The target is a bacterial protein containing an antitoxin Xre/MbcA/ParS-like toxin-binding domain. Its sequence is: MSIALKPNPLSDRSRVLSTAVVEAARRLGLGSTDLNAIIGTSQPSASRLLNGKYFIPEGSKTWELSAHFIRLYRSVSSLVGGNDELARSWLKSGNQAFDNRHPLEVVKRVDGLLHVCEYLDAHRARV

The site spans helices rich in hydrophobic and aromatic side chains, along with more polar loops. The binder is an antibody Fv, made of a VH and a VL chain, and it starts as: VH: QVQLQQSGPRLVRPSQTLSLTCAISGDSINKRGVAWSWIRQSPSRGLEWLGRTYPYMSGSNEYAVSVKSRITVNPDTSRNQFTLQLNSVTPEDTALYYCAREYIDGLLLYIDYWGQGTLVTVSS VL: QSALTQPASVSGSPGQSITISCTGTSSDVGDIAALTWYQQHPDKAPKVLLYYVTNRQSGVSSRFSGSKSGNTASLTISGLQAEDQADYHCSSGFVGSEQVFGGGTKLTVL

Folding the sequences together gives this model.
């Protein structure tokens, strides 16, 4: 059938990514207020996403940020052996690599999100 | 096995610099998955972590806020040792100083080896 | 003031079980999940007993166990022996952050 020229929010890829975002957010204890800032959407859309009433359109800016957010979650989760309590605590702890800011606040900007991912990669590669 | 041997002066005058050395045997300062740190202990403040160096990440030393303006921790890879330098000391810096190895497990750290301790008195 | 609070002292008789608590603030809940216990005999350096609340360091007696509930971690020593008389310290640390220590607990074996 024809190739869509615009994001298709009901595509299989949209549903898979949206499901992964919701799972990561729940494991990290993130509500719509934190999540919307990280993935670049509105708080009402993040709330609808968390409730299964919205799917992230493939090809959108929100899609791109969401892919990085999933990478963030997987990196933190891997480094703490899947312990969500430890992942949440690390995200909320002042970190001197980010001028004692919390990584959770740092990732609310795109450059910060990528920087935290690179930081985690550096620690994973050393251990 | 891994041993941390401390050396340095035991008496330092106020306003001077406290310098201690920790020599590592049975391990390499460049060992992956560890950091090297200094801790002190006094009756009034108990155990107090001062700072650490990550040998694999140059320029990524971390310091306690309470001493951040006065402290430097330096690795010396050629001698397999690291040093503490604490500037502008006062009598409140009188304490038993330990060097330590911090084991890194992902994002978590705990101290798995301690030096023997050096009691440093800051007094006129 | 330390963000990790321990009782100043506890006591017990040989053969009994005792528990030493370490309580974080609500802002430090995750610090309790990462909590490590050290034992320190007089005139000696501390040594690690338990890391990450429950994991025993190699060579540490199974009489030492750990648990947590809410913002409080607990070190339990069963079958108390005279050589258990020491100071006990809790601590928490993440890469990027300071190691934070509790104030220490002196255990007296009666």

Residues are numbered sequentially along each chain, rather than by an antibody scheme. Every structure and binding outcome here is computed, not measured. Each mutant makes one replacement in the running best and is compared with it.

Problem: VH G106, in CDR-H3, only grazes the target's L79. Is G106→E bad news for binding?

Solution: Yes, predicted binding suffers, and glycine stays. The glutamate lies against target L79 and V80, while neighbouring VH L107 loses touch with target L120. A charge probably sits poorly on this greasy patch, and the added bulk may nudge the leucine aside.

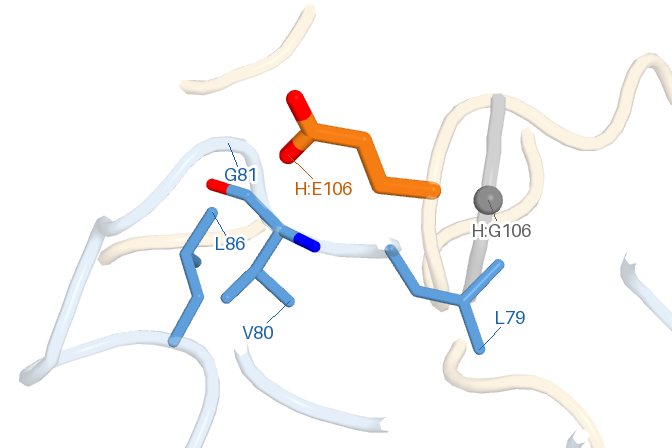
VH G106→E beside target L79, V80 and L86, with the old side chain gray, the new one orange and target residues blue. Only one of the repeated predictions is pictured each time, with dashes for its possible hydrogen bonds; the discussion ignores those that don't recur across predictions.

Problem: VH L108, also in CDR-H3, rests on L86 in a target helix. What is the expected outcome of L108→E?

Solution: Probably much weaker binding, so the replacement is dropped. The mutant has no reliable modelled pose, which leaves its contacts unknown. A plausible cause is the cost of pulling a carboxylate out of water to face a leucine.

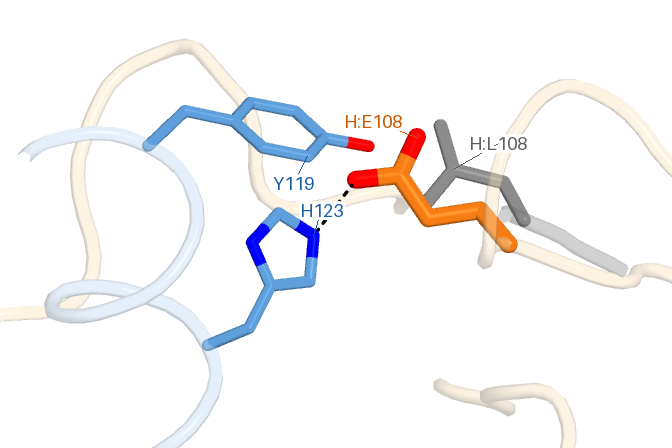
VH L108→E, with the old binder laid onto the new pose and target Y119 and H123 drawn.

Problem: VH R32, in CDR-H1, brushes target A125 and R126. What does R32→Y do to affinity?

Solution: Nothing meaningful; predicted affinity holds steady, and arginine stays. The tyrosine settles against target R126 and V127. These are the last residues of the chain, where an extra contact may be worth little.

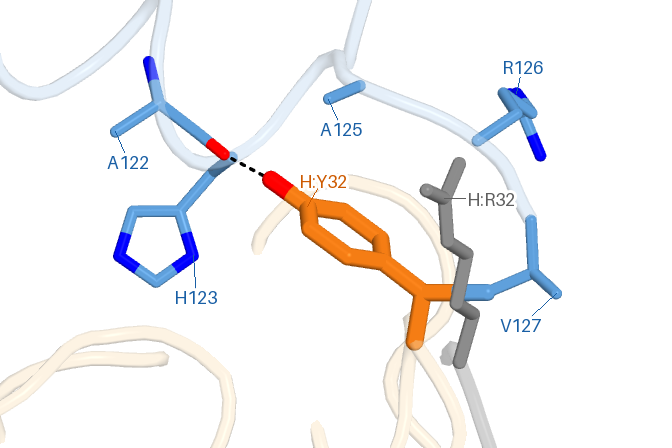
VH R32→Y near target A125, R126 and V127.

Problem: VL A33, in CDR-L1, sits against target E85 and L86. True or false: A33→M would cost some binding.

Solution: True, binding is predicted to fall, so alanine is retained. Methionine touches the same two residues. Elsewhere, VH M57 reaches target R126 and the VH G106 backbone gains a hydrogen bond to target H123. These contacts don't explain the loss, though the space may simply suit a short side chain.

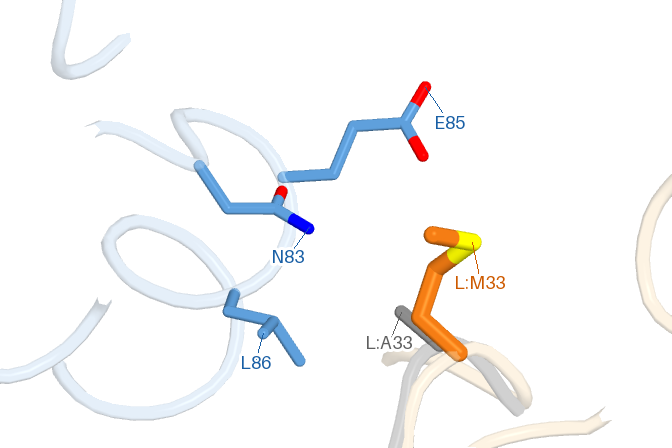
VL A33→M with target N83, E85 and L86.

Problem: VL D31, in CDR-L1, makes only glancing contact with target S89 and S93. If we introduce D31→N, does binding go down?

Solution: No, predicted binding goes up sharply, and this mutant becomes the running best. The asparagine nestles against target S89 and hydrogen-bonds to it. Its amide is about the size of aspartate's carboxylate, but is neutral and can donate hydrogen bonds as well as accept them. The new bond, the loss of charge or both likely account for the gain.

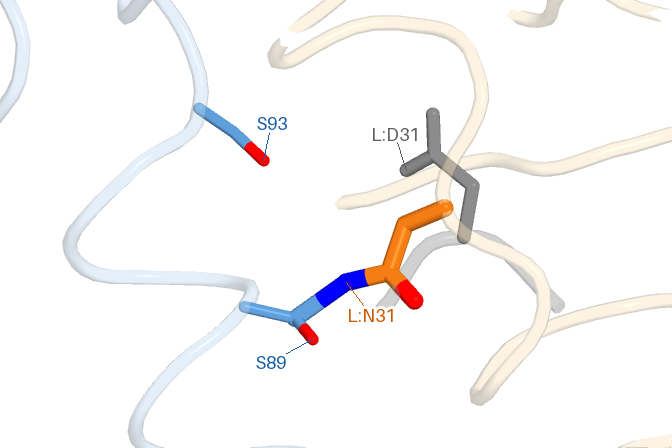
VL D31→N beside target S89 and S93.

Problem: VL G96, in CDR-L3, shares a backbone-to-backbone hydrogen bond with target Q96. Is G96→F predicted to strengthen or weaken binding?

Solution: It is predicted to weaken it greatly, and glycine stays. The backbone bond survives, the ring meets target Y119 and H123, and VL F94 picks up target S93. However, VL V95 loses its backbone hydrogen bond to target W90. The loop may need glycine's small size or backbone freedom to sit comfortably.

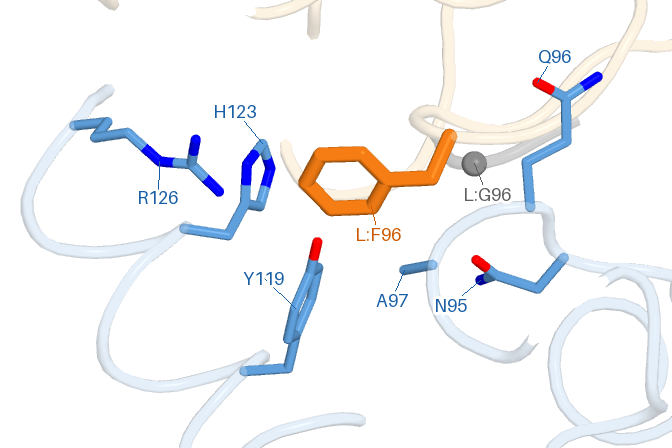
VL G96→F among target Q96, Y119 and H123.

Problem: VL Q99, further along CDR-L3, has no lasting contact with the target. Does Q99→M spell trouble for binding?

Solution: No, the prediction is neutral, and glutamine is kept. Methionine finds no stable partner on the target either, which likely explains the indifference. VL A33 loses contact with target E85 at no evident cost.

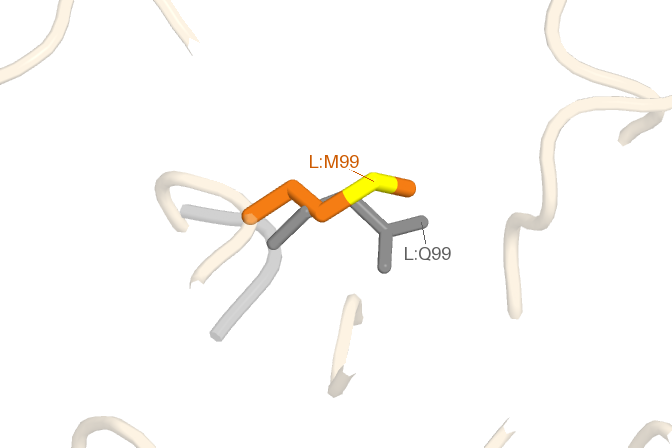
VL Q99→M, with no target residue close enough to draw.

Problem: VH Y56, in CDR-H2, hydrogen-bonds to target H123 and leans on both H123 and R126. What should we expect from Y56→W?

Solution: Diminished binding is expected, so tyrosine remains. Tryptophan keeps the R126 contact but lets go of H123, and the VL V95 backbone bond to target W90 disappears. Target R126 gains a contact with VH I104 and a hydrogen bond from the VH G106 backbone, apparently too little to compensate. Tyrosine's hydroxyl probably suits the histidine better than the larger indole does.

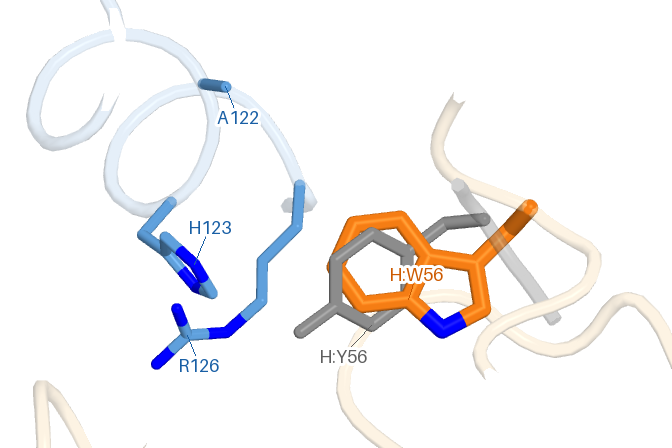
VH Y56→W with target A122, H123 and R126.

Problem: VL A34, in CDR-L1, does not consistently touch the target. How does A34→V affect affinity?

Solution: Computed affinity stays about the same, and alanine is kept. Valine reaches target L86, VH L107 gains a backbone-to-backbone hydrogen bond with target L79, and VL F94 meets target S93. Meanwhile, the VL V95 backbone bond to target W90 is lost, so gains and losses may cancel.

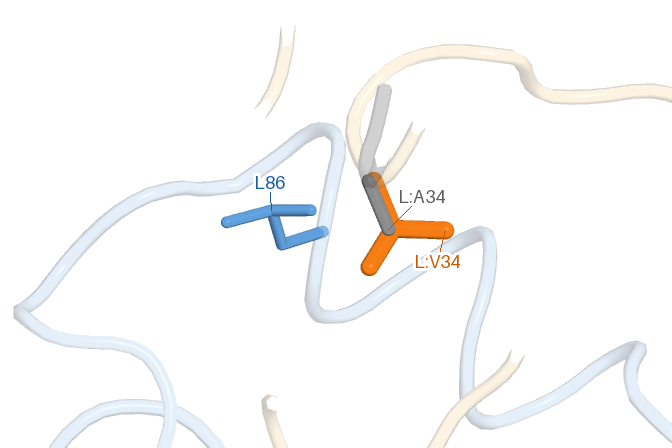
VL A34→V next to target L86.

Problem: VL V95, in CDR-L3, touches target H123 and hydrogen-bonds through its backbone to target W90. True or false: V95→R would give up some binding.

Solution: True, modelled binding drops, and valine stays. Arginine still touches H123 and adds a hydrogen bond to it, but the bond to W90 is gone. A long, charged side chain may fit this aromatic neighbourhood less well than a compact one.

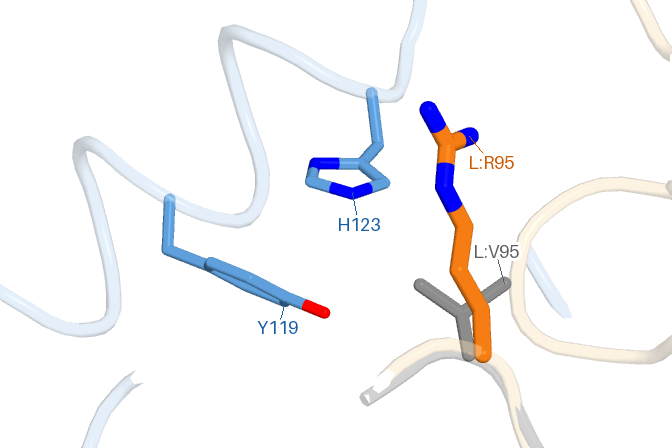
VL V95→R beside target Y119 and H123.

Problem: Back in CDR-H3, VH L108 lies against target L86. If we introduce L108→I, does binding fall?

Solution: No, it is predicted to rise, and this mutant, which also carries VL N31, becomes the running best. Isoleucine touches the same L86, so the contacts alone don't explain the gain. Unlike glutamate, it keeps the position hydrophobic, and its branch nearer the backbone may improve the fit or steady the loop.

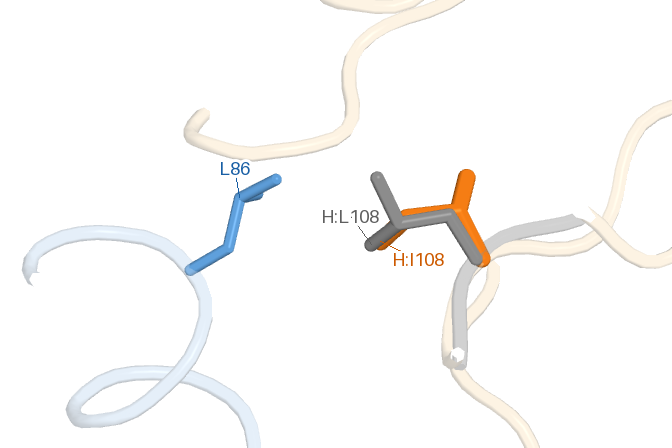
VH L108→I against target L86.

Problem: VH L107, in CDR-H3, tucks in among target L79, V80, W90 and L120. Is the L107→W mutant predicted to bind more strongly or more weakly?

Solution: More weakly, by prediction, so leucine is retained. Tryptophan keeps L79, W90 and L120 but trades V80 for H123. VL Y52 gains a hydrogen bond to target N83, while VL N31 loses its bond to target S89. The ring is probably too large for this hydrophobic cluster and shifts the surrounding interface.

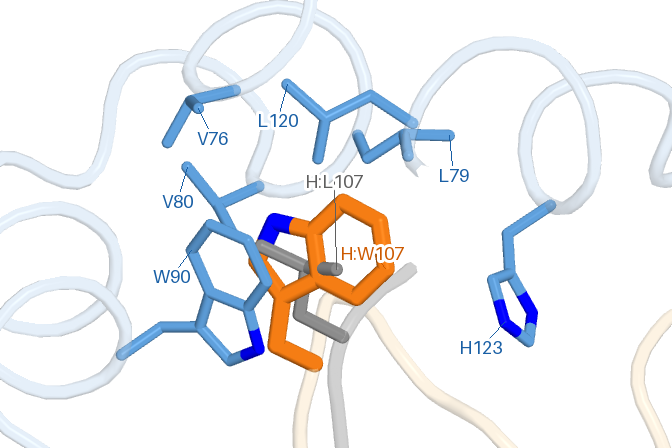
VH L107→W among target L79, V80, W90, L120 and H123.

Problem: In the running best, VL V95 contacts target Y119 and H123, with its backbone bonded to target W90. Is V95→W bad news for binding?

Solution: Yes, computed binding suffers, and valine stays. Tryptophan preserves those contacts and adds hydrogen bonds to target Y119 and, through its backbone, N95. But VL D28 loses its hydrogen bond to the backbone of target G94. Together with the arginine result, this suggests that large side chains here gain local bonds at the expense of the overall fit.

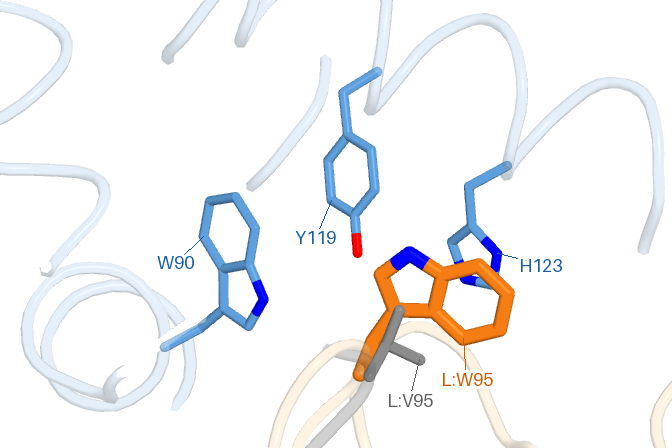
VL V95→W with target W90, Y119 and H123.

Problem: VL S97, in CDR-L3, hydrogen-bonds to the backbone of G94 in a target loop. What is the expected outcome of S97→E?

Solution: A large predicted loss of binding, so serine is kept. Glutamate bonds to target S93 instead. VL D28 also comes to touch S93, and loses its hydrogen bonds to the backbone of target K92 and G94. Longer than serine and lacking its hydroxyl donor, glutamate likely disrupts this network, and it may also repel D28.

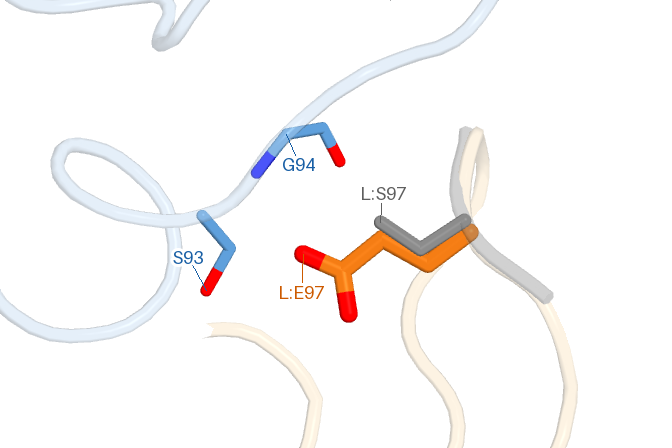
VL S97→E beside target S93 and G94.

The best design overall carries VL D31→N and VH L108→I, and is predicted to bind far better than the start, with a confidently modelled interface. Its sequence is: VH: QVQLQQSGPRLVRPSQTLSLTCAISGDSINKRGVAWSWIRQSPSRGLEWLGRTYPYMSGSNEYAVSVKSRITVNPDTSRNQFTLQLNSVTPEDTALYYCAREYIDGLILYIDYWGQGTLVTVSS VL: QSALTQPASVSGSPGQSITISCTGTSSDVGNIAALTWYQQHPDKAPKVLLYYVTNRQSGVSSRFSGSKSGNTASLTISGLQAEDQADYHCSSGFVGSEQVFGGGTKLTVL

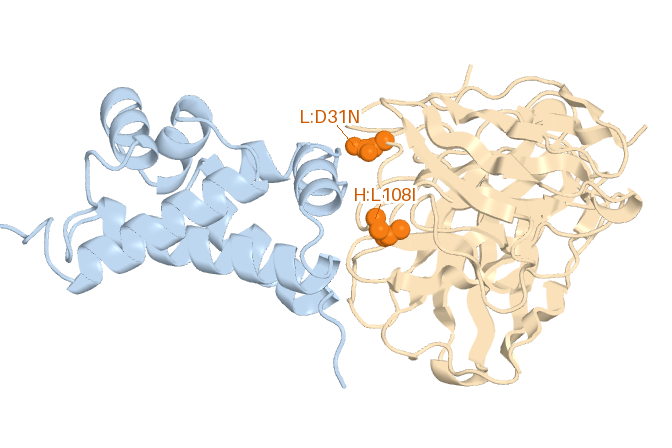
The whole final complex, with the target pale blue, the binder pale orange, and VL D31→N and VH L108→I as orange spheres.

So what does this target want from a binder? On its hydrophobic helical surface, the predictions favor medium-sized aliphatic side chains from CDR-H3: leucine at VH 107 against target L79, V80, W90 and L120, and isoleucine at VH 108 against target L86. VL F94 adds an aromatic contact with target L86, S89 and W90. Around target H123, they favor tyrosine at VH 56 and a compact valine at VL 95.

The polar part of the site appears to want short, well-placed hydrogen-bonding groups. The predictions favor asparagine at VL 31 for target S89, serine at VL 97 for the target G94 backbone, and glycine at VL 96 opposite target Q96. VL D28 also grips that target loop, and VL K68 forms a salt bridge with target E85, though no mutant tests either directly.

The predictions argue against glutamate at VH 106, VH 108 or VL 97, and against extra bulk at VH 56, VH 107, VL 33, VL 95 or VL 96. They favor modest changes that refine a side chain's shape or polarity while preserving the hydrogen bonds around it.